# Mutating a nanobody against an RraA family protein

The target is an RraA family protein from Fournierella sp.: MTDISTEELVARYKKLYTGIVSDAMDQLGLRKHLLPAYLRPLTPDMVIAGPAFTGLGEPVTDEACNDNDIRFAMLESIQPCDIPVWQTNMTDTCAHWGGLMTRSTRQAGGCGAIIDGGVRDVNDILQQGFPVFARFYSCGSSLGRWRICSFQQPIQIGEITIHPGDFMMADIDGVLAVPREHILEVLERAEDMAAREDSMGKDMEAGLGIRAAYDKYGTI

The starting nanobody, numbered sequentially along its chain, is: QVQLVESGGGSVQAGGSLRLSCAASGSLSSIYAMGWFRQAPGKEREGVAALNRKNGDTYYANSVKGRFTVSLDNAKNTVYLQMNSLKPEDTALYYCAAGRVKAPLPLLLRFMDYWGQGTQVTVSA

Predicted structure:
Amino acid sequence: MTDISTEELVARYKKLYTGIVSDAMDQLGLRKHLLPAYLRPLTPDMVIAGPAFTGLGEPVTDEACNDNDIRFAMLESIQPCDIPVWQTNMTDTCAHWGGLMTRSTRQAGGCGAIIDGGVRDVNDILQQGFPVFARFYSCGSSLGRWRICSFQQPIQIGEITIHPGDFMMADIDGVLAVPREHILEVLERAEDMAAREDSMGKDMEAGLGIRAAYDKYGTI
Amino acid sequence: QVQLVESGGGSVQAGGSLRLSCAASGSLSSIYAMGWFRQAPGKEREGVAALNRKNGDTYYANSVKGRFTVSLDNAKNTVYLQMNSLKPEDTALYYCAAGRVKAPLPLLLRFMDYWGQGTQVTVSA
């Protein structure tokens, strides 16, 4: 199996949860994969899975010119299943994502967004059915306050460097990144672990004790 | 606002080396990407090498990777392209460019705001 579509990878990862994927990554020696805990979903049921479309921005002065043409050209380069992942350099003076960015990303086939920064237009985003993880809410526009200065380049969020195409996964428990070269390996390990965990859980519901369950299934 | 002046072009035999320089002046605070593009006769302009001016990360076209090195002297606001192991297909007019957004090298042409006038590099067999 040399070529698995991005859509298949997304579907298979969405059958898992971040806890089991994180455990699989630990077993494979990929221990630095967790994004900061302050990144929270707009609603508890939001789930993200897909390749990172990375962006980096910086604060601007009021004299900074409008760069809509640049932003529009960037948005046009988004591919199906992409997950915009914004590094904002920890600015907290405005929103870095909103309803129009959500609409444009959905039109390109994007599957969610992870914003190390602020989000606005939350009611509109919820009506669009689009999963977003963010650091905070803010009603202020980024125009004149903050601009994108780099995209599809490596970014840093917390202690994690995220490269374009790294596989993002997020749910109520947290946000992680799987290095691009390990996406299938991590998926297969996590699927095997999930199957064993399910079998172990069924045995415990049927009366098997915790020590006996671990003896039967091993470490998970 | 931003002026870019290239120098260092010339003629060399295959296997030789050249070093291009690009002196930048003017209002550089918003410049995030700087780099080198080239245009051979009858061909489209293409990205050769670029750097992120803020963090120093470098990016190369596959055709030059391992042979060319881009670097920045922040004190002089000068970008260099060291070209080693030159081949006849490297013959082109080389342009320095600067822009407010760092994009992937294949897309970067569309995001360059300022251009130099170019310097000719000719590599004979």

However plausible they look, all structures and binding effects here are computed predictions, not measurements.

## Y59→W

Y59→W is predicted to impair binding severely relative to the starting design, our first template. In CDR2, Y59 lies against target Q153 and hydrogen-bonds to it. Tryptophan is bulkier and lacks the hydroxyl, either of which could matter, but the candidate cannot be placed reliably on the target, so its contacts are unknown.

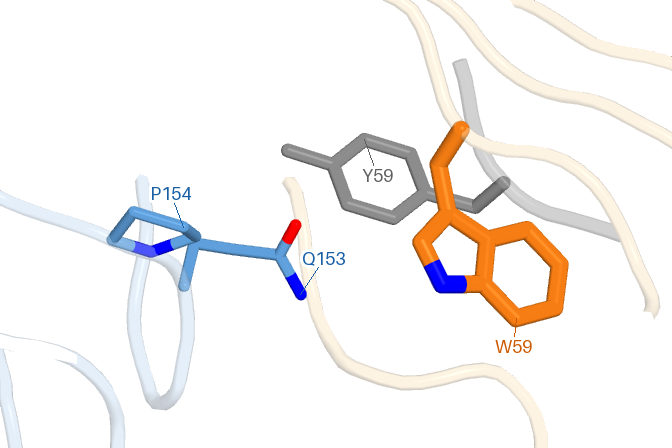
Y59→W beside target Q153 and P154, with the old side chain gray, the new one orange and target residues blue. The close-ups each come from a single predicted structure, whose polar contacts are dashed; the discussion ignores those that don't recur across predictions.

## S30→K + R100→I

With S30→K + R100→I, the modelled interface deteriorates sharply. In the template, S30 in CDR1 and R100 in CDR3 both engage target R147 through backbone hydrogen bonds. The candidate has no dependable binding geometry, and this pair alone cannot tell us which mutation is responsible.

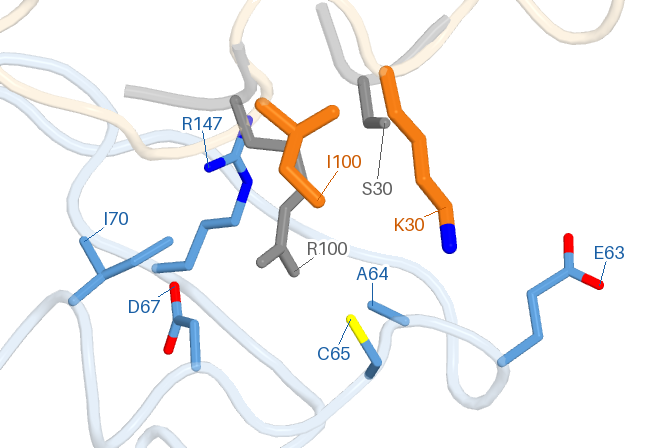
S30→K + R100→I overlaid on the template's pose, with target D67, I70 and R147.

## Y32→R + P104→G

Y32→R + P104→G is predicted to destabilize the complex greatly. Y32 in CDR1 normally rests on target C149, and P104 in CDR3 on target F151 and Q152. Losing both rings may cost packing surface while glycine loosens the loop, though no trustworthy pose emerges to confirm this.

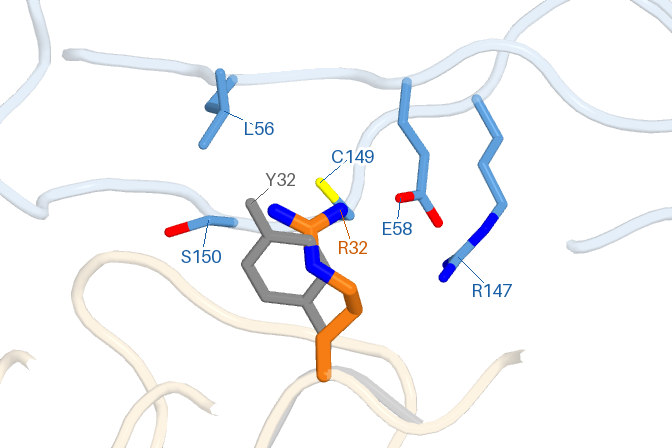
Y32→R overlaid on the template's pose, near target E58, R147 and C149.

## Y32→A

On its own, Y32→A is predicted to impair binding heavily. The nanobody's placement becomes uncertain, but a methyl group probably cannot cover target C149 as the tyrosine ring does.

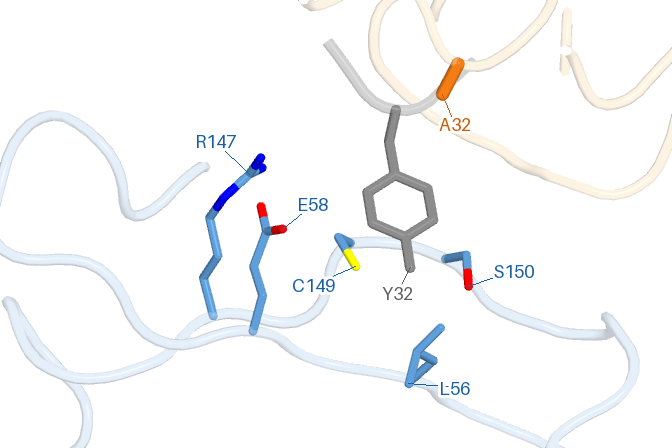
Y32→A with target L56, E58 and C149.

## Y32→N + L107→W

The modelled interface deteriorates badly with Y32→N + L107→W, leaving no convincing pose. Asparagine removes the ring over target C149, while tryptophan may crowd the spot where L107 of CDR3 meets target F151. Their effects cannot be separated.

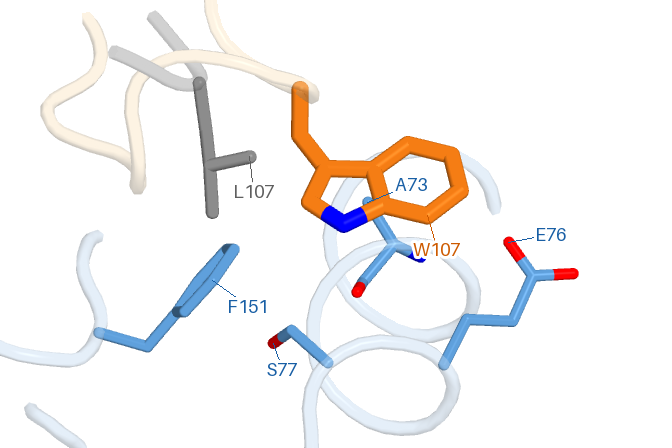
L107→W with target A73, E76, S77 and F151.

## S30→K

Taken alone, S30→K is predicted to destabilize the complex severely, so it could suffice to explain the earlier result with R100→I. The backbone hydrogen bond between binder S30 and target R147 puts this position near a positive charge. A long, cationic lysine may be unwelcome there, although the candidate's pose is too uncertain to show it.

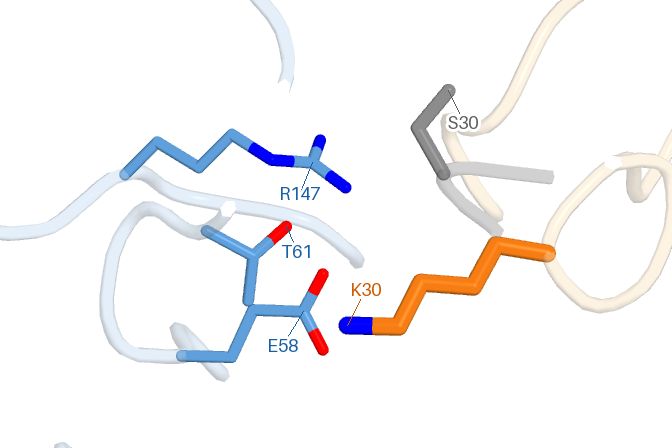
S30→K near target E58, T61 and R147.

## K102→R

K102→R is predicted to impair binding greatly, despite preserving the charge. K102 in CDR3 pairs its backbone with that of target C149 and F151, along a strand, and lies against target S150 and Q153. The broad guanidinium group perhaps fits poorly beside this pairing, but there is no reliable arrangement to inspect.

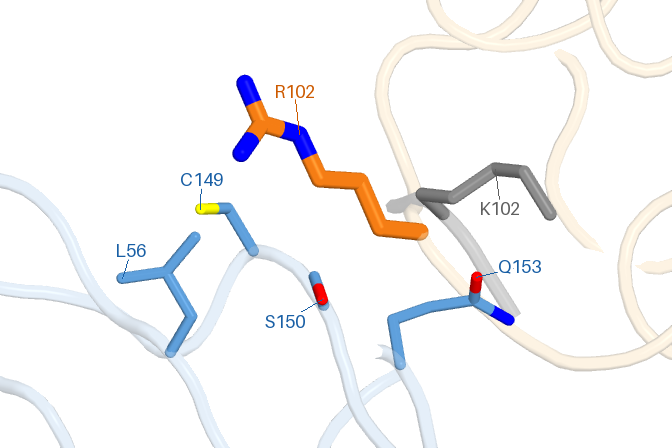
K102→R with target C149, S150 and Q153.

## K54→R + V101→T

With K54→R + V101→T, the modelled interface deteriorates steeply and the nanobody has no well-defined position. K54 in CDR2 makes no persistent contact in the template, whereas V101 in CDR3 nestles among target I70, C149 and F151. I suspect the hydroxyl introduced into that hydrophobic patch, though neither mutation is tested alone.

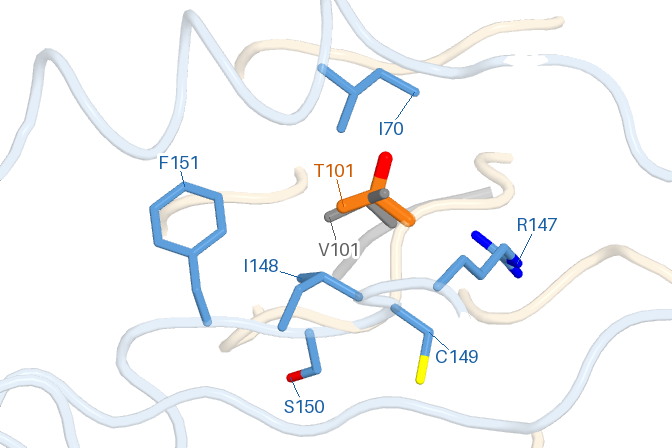
V101→T overlaid on the template's pose, among target I70, C149 and F151.

## Y32→H

Y32→H is predicted to improve binding greatly, and this candidate becomes the template. Histidine keeps tyrosine's contact with target C149, and also touches and hydrogen-bonds to target E58. The compact imidazole seems to supply both a ring for packing, which alanine lacks, and a donor better placed for the carboxylate than tyrosine's hydroxyl.

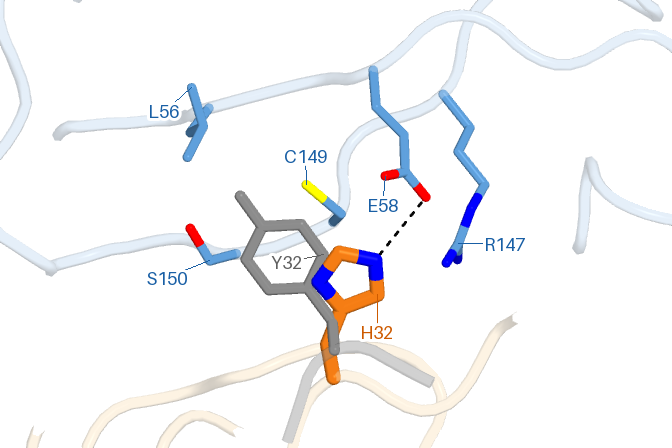
Y32→H with target E58, R147 and C149.

## Y59→N + K102→M

Y59→N + K102→M is predicted to stabilize the complex, and both mutations join H32 in the template. Binder N59 gives up tyrosine's contacts with target Q153, while M102 preserves the backbone pairing and the packing against target S150 and Q153. No new contact explains the gain. Methionine, slender like lysine but uncharged, may be easier to bury, but its share is not isolated.

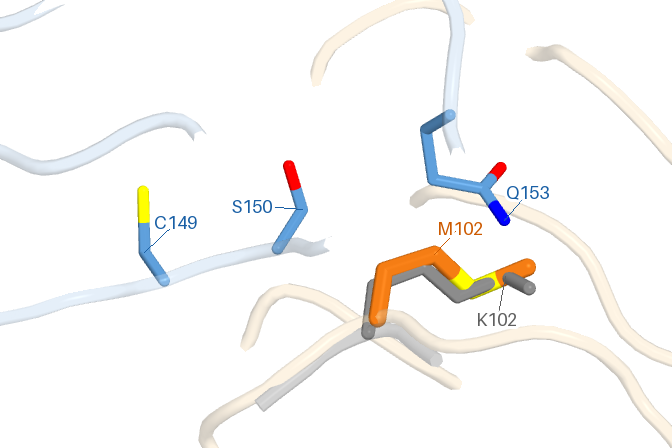
K102→M alongside target C149, S150 and Q153.

## R100→I + R110→Q

The CDR3 pair R100→I + R110→Q is predicted to impair binding severely. Binder I100 reaches target I70 but loses the backbone hydrogen bond to target R147. Binder Q110 forfeits the salt bridge to target E76 and only grazes target A73. Binder S30 also loses its bond to target R147, and binder V101 its contact with target C149, suggesting a disturbance that spreads beyond the mutated sites.

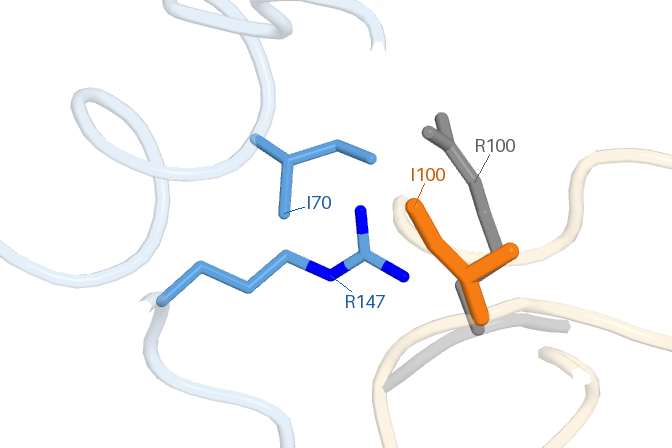
R100→I with target I70 and R147.

## D57→S + F111→M

The modelled interface is about as good with D57→S + F111→M as without, so the template stays. In CDR2, position 57 merely shifts from brushing target P154 to brushing Q153. In CDR3, M111 keeps phenylalanine's contacts with target A73 and F151 but lets go of I70. A new salt bridge between binder R100 and target D67 may offset that loss.

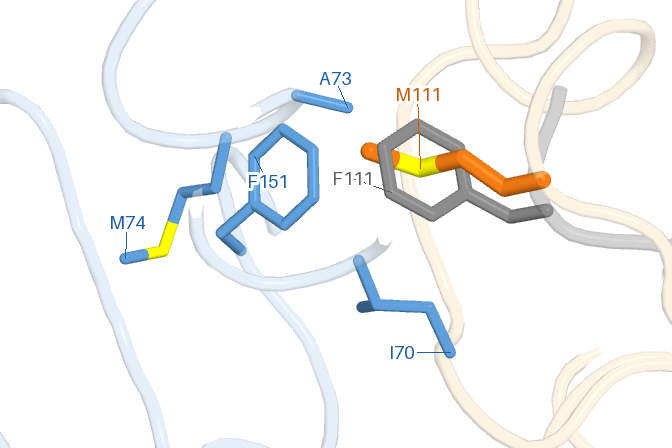
F111→M with target I70, A73, M74 and F151.

## H32→R + M102→F

H32→R + M102→F is predicted to destabilize the complex greatly. Binder R32 replaces histidine's hydrogen bond and packing at target E58 with a salt bridge, and stays on target C149. Binder F102 retains the strand pairing and trades packing against target S150 for a backbone hydrogen bond, while binder L107 picks up target S77. These contacts look reasonable and do not explain so large a loss.

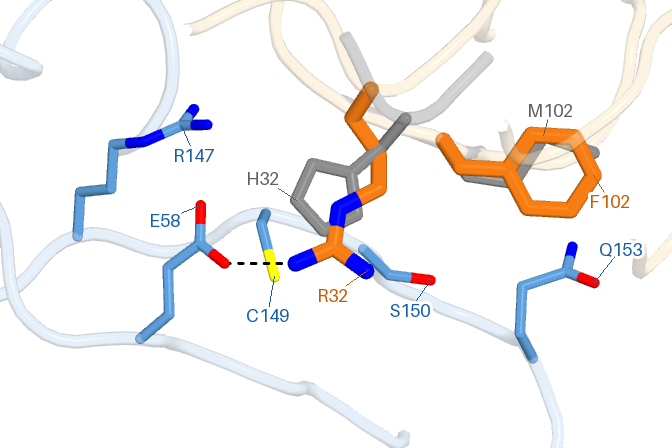
H32→R + M102→F with target E58, C149, S150 and Q153.

## H32→Y + M102→F

With H32→Y + M102→F, the modelled interface deteriorates relative to the template, though less drastically. Binder F102 and L107 behave as in the previous candidate, and Y32 touches target E58 and C149 without histidine's hydrogen bond. Since both candidates carry F102, arginine appears less suitable than tyrosine at position 32. The cost of phenylalanine itself remains unresolved.

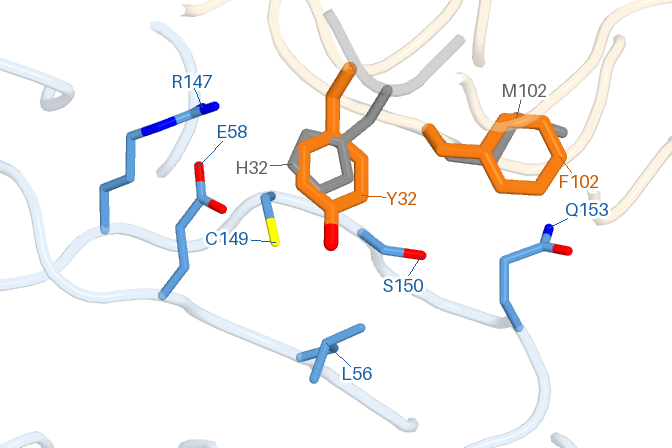
H32→Y + M102→F with target E58, C149, S150 and Q153.

## A103→M + L109→G

A103→M + L109→G, both in CDR3, is predicted to improve binding, and the pair enters the template. Position 103 contacts target F151 before and after, while position 109 has no lasting contact in either form. Elsewhere, binder N59 gains a hydrogen bond to target Q153, binder R110 releases target A73 and E76, and binder F111 leaves target F151. Methionine may cover that aromatic ring more fully, or glycine may let the loop resettle; the contacts do not decide between them.

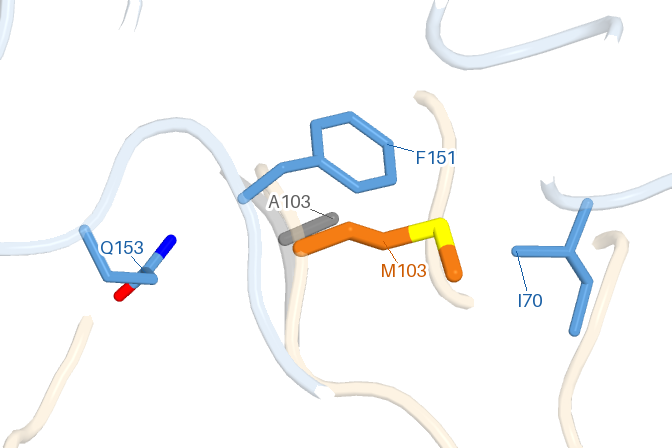
A103→M with target I70, F151 and Q153.

## S30→N + D57→S

S30→N + D57→S leaves predicted binding essentially unchanged and is not kept. Binder N30 loses the backbone hydrogen bond and only skims target R147, while binder S57 again sits at the fringe near target Q153. That bond therefore seems dispensable here, suggesting that lysine's earlier trouble at position 30 comes from its charge or length.

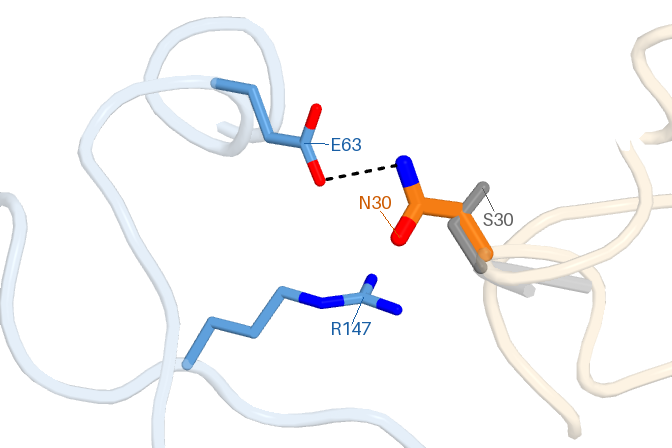
S30→N near target E63 and R147.

## Y32→H + Y59→N + K102→M + A103→M + L109→G

The best design carries these five mutations. Its interface is modelled with confidence, and it is predicted to bind far better than the starting nanobody.

Its sequence is: QVQLVESGGGSVQAGGSLRLSCAASGSLSSIHAMGWFRQAPGKEREGVAALNRKNGDTNYANSVKGRFTVSLDNAKNTVYLQMNSLKPEDTALYYCAAGRVMMPLPLLGRFMDYWGQGTQVTVSA

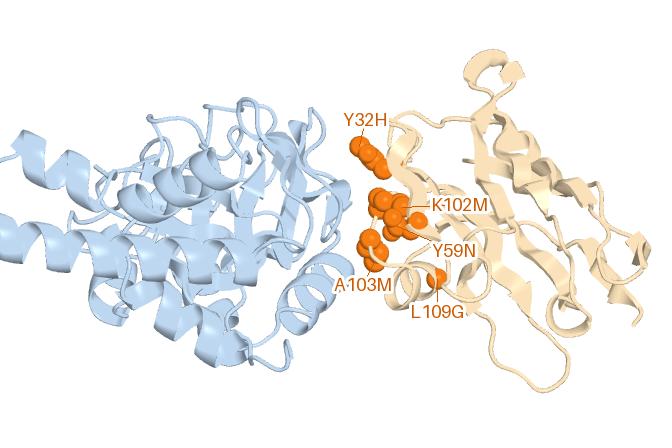
The whole final complex, with the target pale blue, the nanobody pale orange and side chains that differ from the start as orange spheres.

## What the predictions favor against this target

The predictions favor a CDR3 that pairs its backbone with the target strand at C149 and F151 and covers the neighboring hydrophobic surface. Binder position 102 makes that pairing and appears to suit a slender, flexible side chain such as methionine. Nonpolar binder residues V101, M103, P104 and L107 surround target F151, while binder F111 rests on the target helix at D69, I70 and A73.

Around this core, the clearest preference is histidine at binder position 32, covering target C149 while hydrogen-bonding to target E58. Small, neutral polar residues serve at binder positions 30 and 59, facing target R147 and Q153. Binder R100 stays against target D67, whereas the salt bridge from binder R110 appears dispensable.

The predictions argue against lysine at binder position 30, alanine at 32, tryptophan at 59 and arginine at 102, each strongly unfavorable alone. Arginine or asparagine at 32, isoleucine at 100, threonine at 101, phenylalanine at 102, glycine at 104 and tryptophan at 107 also warrant caution, though that evidence comes only from paired mutations.